Target, the ribonuclease P protein component from Phycisphaerae: MLFSRKARLTSKDDFARMFSEGTRKKSGPLLVYRRENELDRARLGLSVPKRVGNAVVRNLIKRRCREAFRALQHDLPGLDIMVTVRFHSPLPMESYKKLIVDGISK

Starting antibody Fv: VH: EVQLQQSGAELVKPGASVKLSCTASGFTNTLQNVHWVKQRPEQGLEWIGRIHSGLDLIRYDPKFQGKATITADTSSNSAYLQVSSLTSEDTAVYYCARSRSGGSPVTYWGQGTSVTVSS VL: DIQMTQTTSSLSASLGDRVTISCRASQDVEDDLNWYQQKPDGTVKLLIYYASSLASGVPSRFSGSGSGTDYSLTISNLEQEDVATYFCQQSYLATLTFGGGTKLEIK

Computed backbone of the complex, before any changes:
């Protein structure tokens, strides 16, 4: 299952709006922001800073978070989700799925 | 097998409120969206709104804001529609329906609940 | 909000005919366009999703096409069971909207 362009949060304006209007929750090594959008589909933005690891580690985390989101997106309403990642050892996809669900929950 | 069971027909007086229920069986995922749709006699389908029961996220068509109230009880896998300040314009069949996710088609439809507002 | 327009409100055809029902959106809905069938008894079911994908259990004589603002439902080889009202519906925005419906009768 591909992570489509329609499911990506990519604009600087979208990220800025998330910081100003979204709600934020820590979930393990993730900091999860959420904000209702005007679309009928969920979108994901990721920030995996260089401190987390080398390019191989960061890309692995990105891939697993995207896989986790793909498993969730068909159960989510029009919700923009931004995940920022702190230093940690890469986790299985199912762990990121649970962490994202926790992060978007009240 | 996925099924949506709606509450029975209602005959109500103008000015009152009515609360309709919709209970799902055969679903294994509580995060799915539940929609409510109105159909007046001999007319088309009007989307009232949707609740995402897992996240308590509710969206209404602006026409129904303040008129309709959608709630859910995830423990009983049920959704509810309350319509307030009833008038003859509220006489309709009300459908509940479920999509797997936002952006997905509304796949599973209840049988509809007839509401008649007596003048 | 996105307005959905079905300019043909009713349509009469013969068994075995091929009919096309049109739907126009007030803006690009990027193929987030669905078709529903409502039988005379009130039963509603999904026929087509994402403009052209056939829903489970729906006969292949139903097909969907179009893009952008203009979409169509085609029913080939009409059968008596196809007597129904057909609605388009956009799911691009969070506020979903239906077309006004097209009632199909068989003469």

The target site includes an acidic stretch from E36 to D40, a segment from H74 to L79, a patch around V101 and I104, and basic K6, R34, R41 and K106. Binder residues carry VH or VL and are numbered sequentially along each chain; unlabelled residues are the target's. All structures and binding effects here are model predictions, not experimental findings. The baseline is the best design so far.

Problem: What does VH H52F/VL E30S do to the starting design?

Solution: Computed binding goes down. VH F52 lies against D75, L76 and P77 but loses histidine's hydrogen bond to the D75 backbone. A new backbone hydrogen bond from VL S30 to K6 apparently does not compensate.

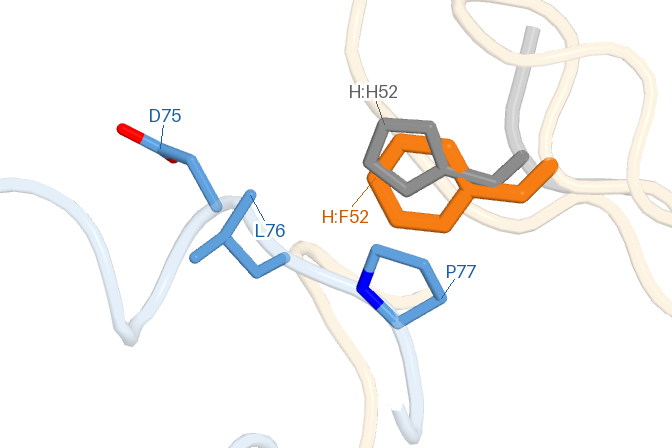
VH H52F beside D75, L76 and P77, with the old side chain gray, the new one orange and target residues blue. Each close-up shows one of several predicted models, with close polar atoms joined by dashes; the text counts only contacts that most of the models share.

Problem: How does VH R50Y/G102D/G103A fare?

Solution: The modelled interface deteriorates. VH Y50 meets P77, but the backbone hydrogen bonds from the CDR-H3 glycines to L76 and D40 disappear, as does the VH R59 salt bridge to E38. Aspartate may be unwelcome so near acidic D75.

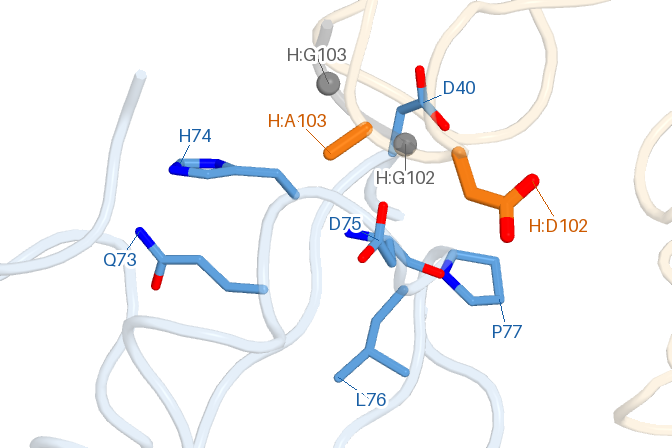
VH G102D/G103A with D40 and Q73 through P77.

Problem: What follows from VH R50Y/VL Y92Q?

Solution: The design is far less likely to bind, by the model, and cannot be placed reliably on the target. In the baseline, VL Y92 rests against L39 and bonds to the D40 backbone. Losing its ring may matter, but so may losing VH R50 near E36.

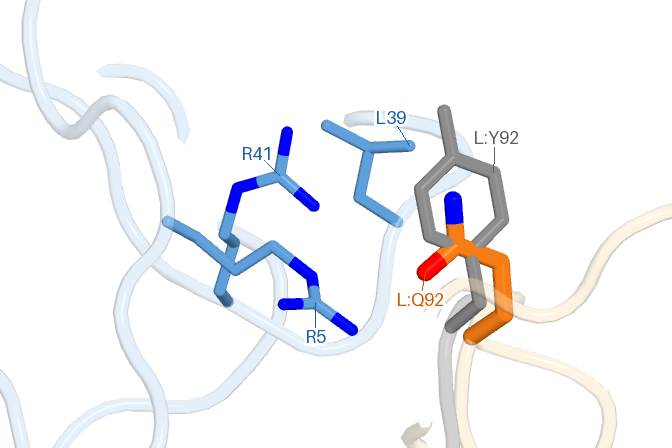
VL Y92Q with R5, L39 and R41.

Problem: Does VH G103A/VL S91N change anything?

Solution: Computed binding is about level, so the baseline stays. VH A103 keeps the backbone hydrogen bond to D40, and VL N91, like serine, only grazes D40. This suggests that VH G103A alone does not explain the earlier decline.

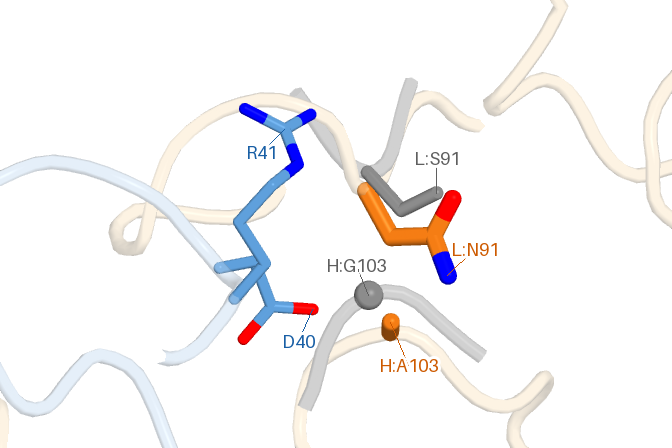
VH G103A/VL S91N with D40 and R41.

Problem: What is the effect of VH S99R/S104E in CDR-H3?

Solution: The pair is expected to enhance affinity and becomes the baseline. Where serine had no lasting contact, VH R99 reaches toward D40 and H74, and its charge plausibly suits the acidic surroundings. VH E104 makes no stable contact, while VH G102 gains a backbone hydrogen bond to D75. Neither substitution is tested alone.

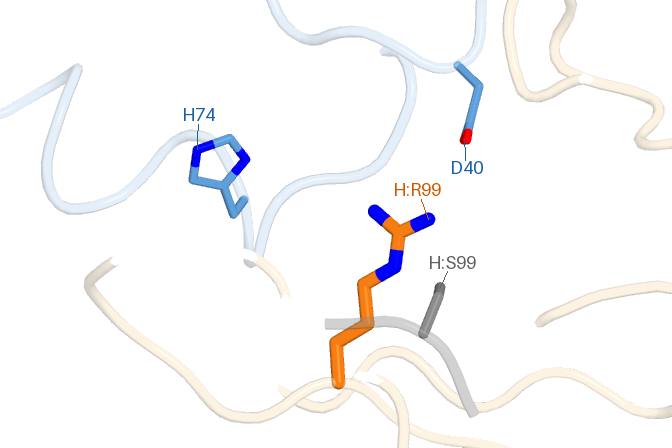
VH S99R with D40 and H74.

Problem: How does VH G54S/R100K compare?

Solution: Predicted affinity hardly moves, and neither is kept. VH S54 merely brushes S105 and K106, and VH K100 gives up arginine's faint contact with D75.

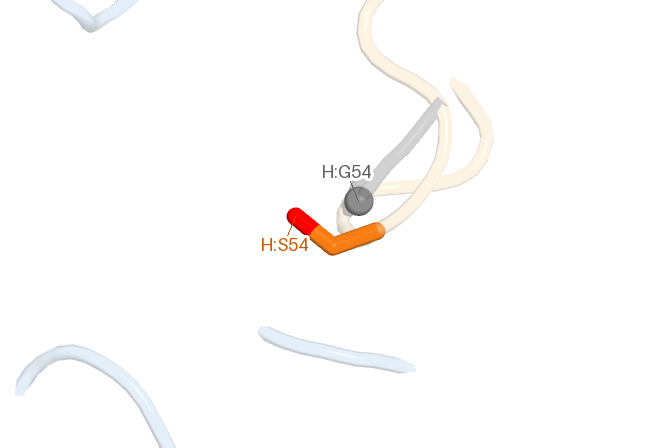
VH G54S, with no target residue close enough to draw.

Problem: What happens with VH H52F/VL E30S/L96N?

Solution: The modelled interface is no better or worse, leaving the baseline in place. VH F52 again exchanges the D75 hydrogen bond for nonpolar contact, here with L76 and P77. VL S30 adds a hydrogen bond to K6, and VL N96 bonds to D40 where leucine leaned on it. These trades may cancel.

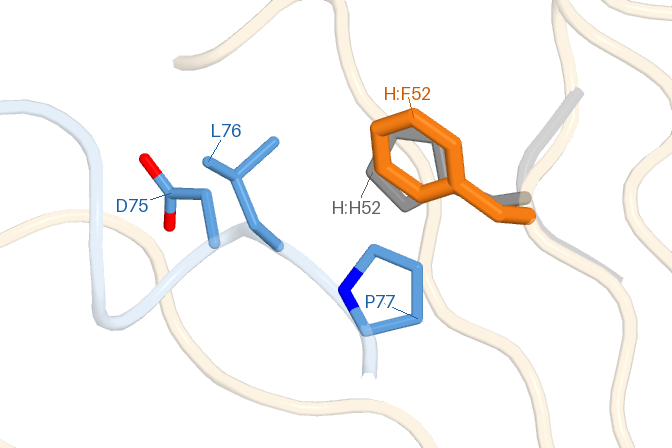
VH H52F with D75, L76 and P77.

Problem: Where does VL S91A/L96Y leave the design?

Solution: Computed binding holds steady, and the pair is dropped. VL Y96 both touches and hydrogen-bonds to D40, while VL A91 stays peripheral. The K6 salt bridge passes from VL D32 to VL E30, and VL A94 loses contact with L39.

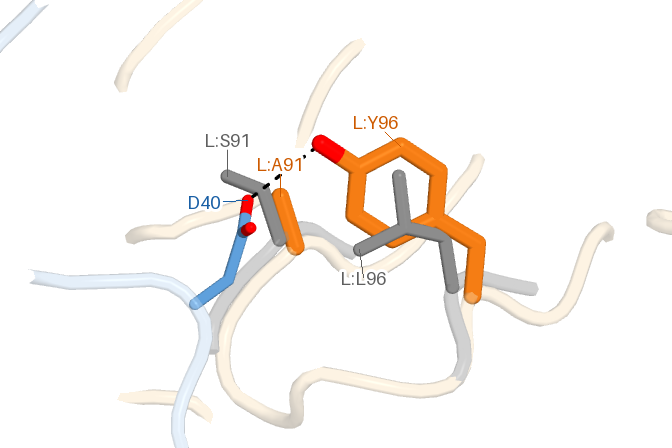
VL L96Y/S91A with D40.

Problem: What comes of VH H52F/G54F/VL D32Y?

Solution: The modelled interface improves, and all three carry forward. VH F54 covers V101, I104 and S105, whereas glycine only skimmed S105. VH F52 sits against L76 and P77. VL Y32 replaces salt bridges to K6 and R41 with packing against both and a hydrogen bond to R41. Since VH H52F brought no gain in earlier combinations, the other rings are likelier contributors, though neither is isolated.

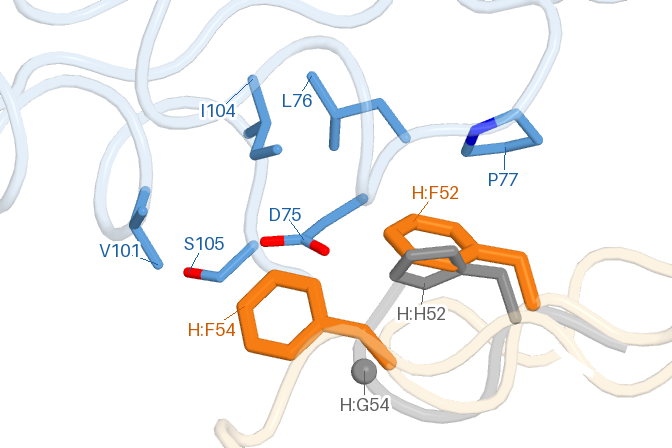
VH H52F/G54F with D75, L76, P77, V101, I104 and S105.

Problem: How does the baseline respond to VH L57I/VL L93Y?

Solution: The pair is expected to reduce affinity. VH I57 settles against R34, P77 and L79, and VL Y93 remains marginal. However, VH R50 loses its salt bridge to E36 and VH F54 leaves I104, so the branched isoleucine may be displacing useful neighbours.

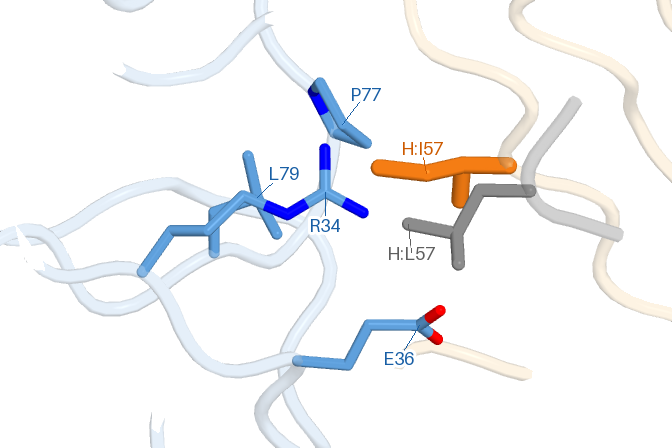
VH L57I with R34, E36, P77 and L79.

Problem: What does VH N29L/R99N do?

Solution: Computed binding goes down sharply. Leucine cannot reproduce the hydrogen bond from VH N29 to D75, and the shorter, neutral VH N99 loses arginine's light contacts with D40 and H74 through L76. VH F52 also leaves L76, and VH F54 leaves I104.

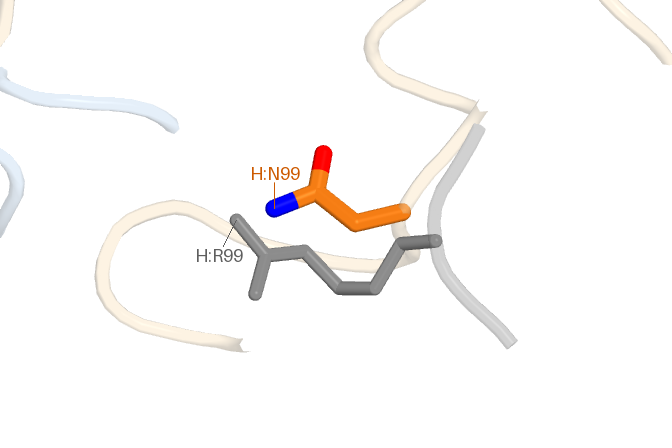
VH R99N, with the old binder laid onto the new pose and no target residue close enough to draw.

Problem: What is the result of VH R50I/R99G?

Solution: By the model, binding becomes much less likely. The VH R50 salt bridge to E36 goes, neither new residue holds a contact, and VH F54 slips off I104 and S105. Removing both positive charges from an acidic site is a plausible cause.

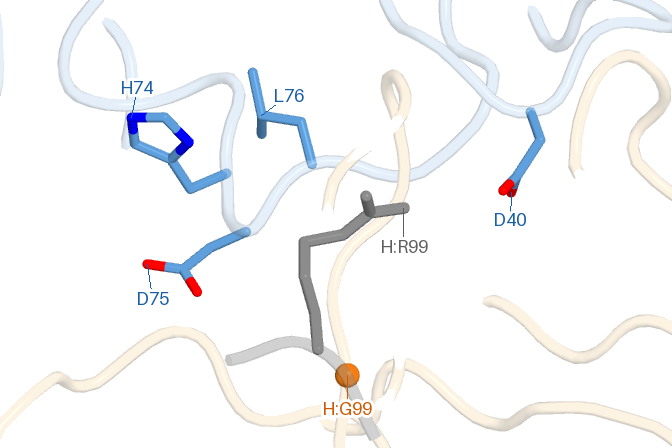
VH R99G with D40, H74, D75 and L76.

Problem: How does VH F54W/D56N perform?

Solution: Predicted affinity falls. VH W54 retains V101 and I104 but trades S105 for L76, and VH L31 loses D75, perhaps because the larger ring shifts the fit. VH N56 also lacks aspartate's weak contact with K106 and its complementary charge.

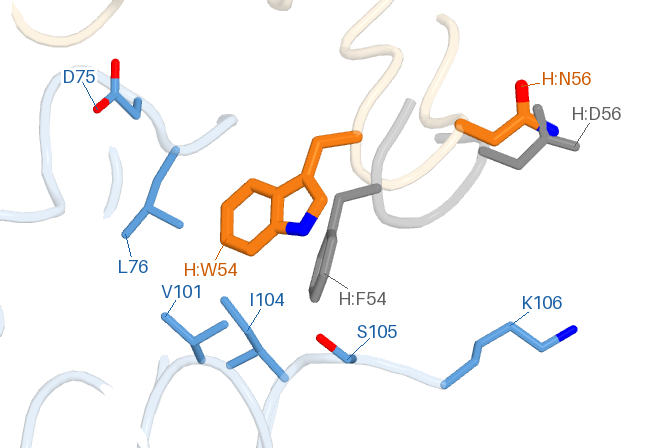
VH F54W/D56N with D75, L76, V101, I104, S105 and K106.

Problem: What does VH N33I/V34T in CDR-H1 bring?

Solution: Computed binding goes up, making this the baseline. VH I33 exchanges asparagine's hydrogen bond to the D75 backbone for contact with nonpolar L76 and P77, a natural match for isoleucine. VH position 34 stays off the target, so isoleucine is the likelier contributor, although threonine could act indirectly.

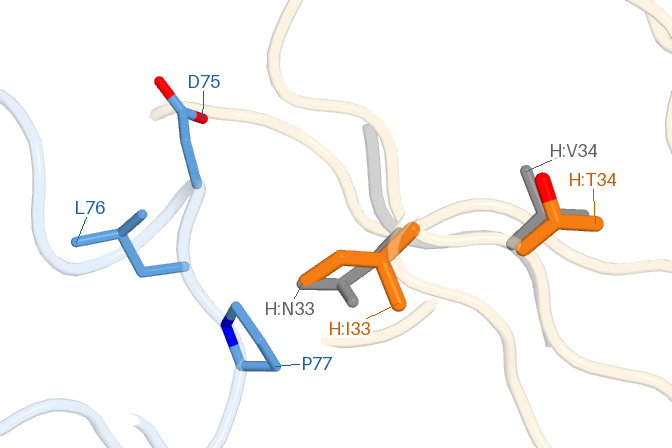
VH N33I/V34T with D75, L76 and P77.

Problem: How does VH I33V/D56E/R99Y turn out?

Solution: Expected affinity is essentially unchanged, and the baseline stands. VH V33 keeps P77 but loses L76. VH Y99 forfeits the D40 salt bridge and L76 backbone hydrogen bond that arginine makes in this baseline. The longer VH E56 forms a salt bridge with K106, possibly offsetting these losses, so the arginine is not indispensable in every setting.

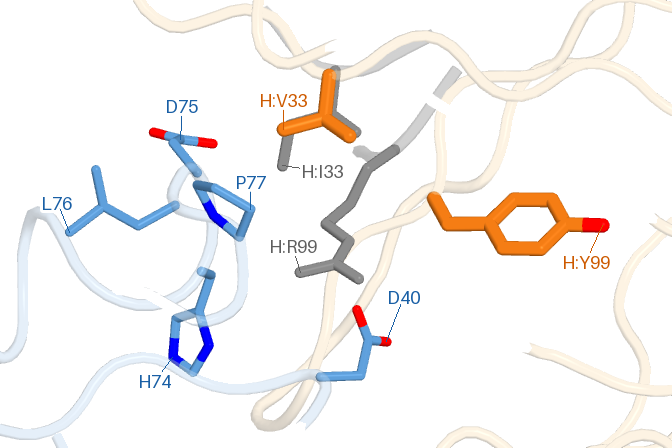
VH I33V/R99Y with D40 and H74 through P77.

Problem: What happens with VH I33P/R99S/VL Y92S?

Solution: The modelled interface deteriorates severely. VH P33 loses L76 and P77, VH S99 loses the bonds to D40 and L76, and VL S92 loses both firm contact with L39 and the backbone bond to D40. Their separate costs cannot be told apart.

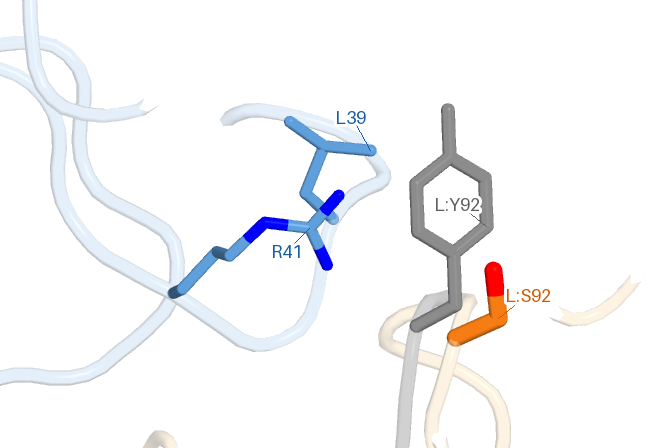
VL Y92S with L39 and R41.

The best design overall carries VH N33I/V34T/H52F/G54F/S99R/S104E and VL D32Y. It is predicted to bind far better than the start, with a confidently modelled interface.

Final sequence: VH: EVQLQQSGAELVKPGASVKLSCTASGFTNTLQITHWVKQRPEQGLEWIGRIFSFLDLIRYDPKFQGKATITADTSSNSAYLQVSSLTSEDTAVYYCARRRSGGEPVTYWGQGTSVTVSS VL: DIQMTQTTSSLSASLGDRVTISCRASQDVEDYLNWYQQKPDGTVKLLIYYASSLASGVPSRFSGSGSGTDYSLTISNLEQEDVATYFCQQSYLATLTFGGGTKLEIK

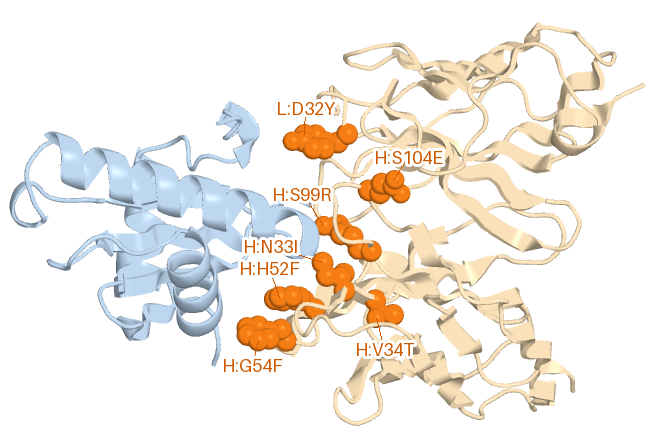
The final complex, with the target pale blue, the binder pale orange and side chains that differ from the start as orange spheres.

For this target, the predictions favor positive charge facing the acidic stretch: VH R50 at E36, VH R59 at E36 and E38, and VH R99 at D40. They favor nonpolar cover for L76 and P77 from VH I33 and VH F52, and phenylalanine at VH 54 over V101 and I104. D75 takes hydrogen bonds from polar VH N29 and VH S101. VL Y32 lies against K6 and R41, while VL Y92 and VL A94 flank L39 and bond to the adjoining backbone.

The model disfavors combinations that remove VH R50, shorten VH R99 or take the ring from VL 92, and those with aspartate at VH 102, isoleucine at VH 57 or tryptophan at VH 54. Because every step changes several residues, these preferences remain inferences about individual positions.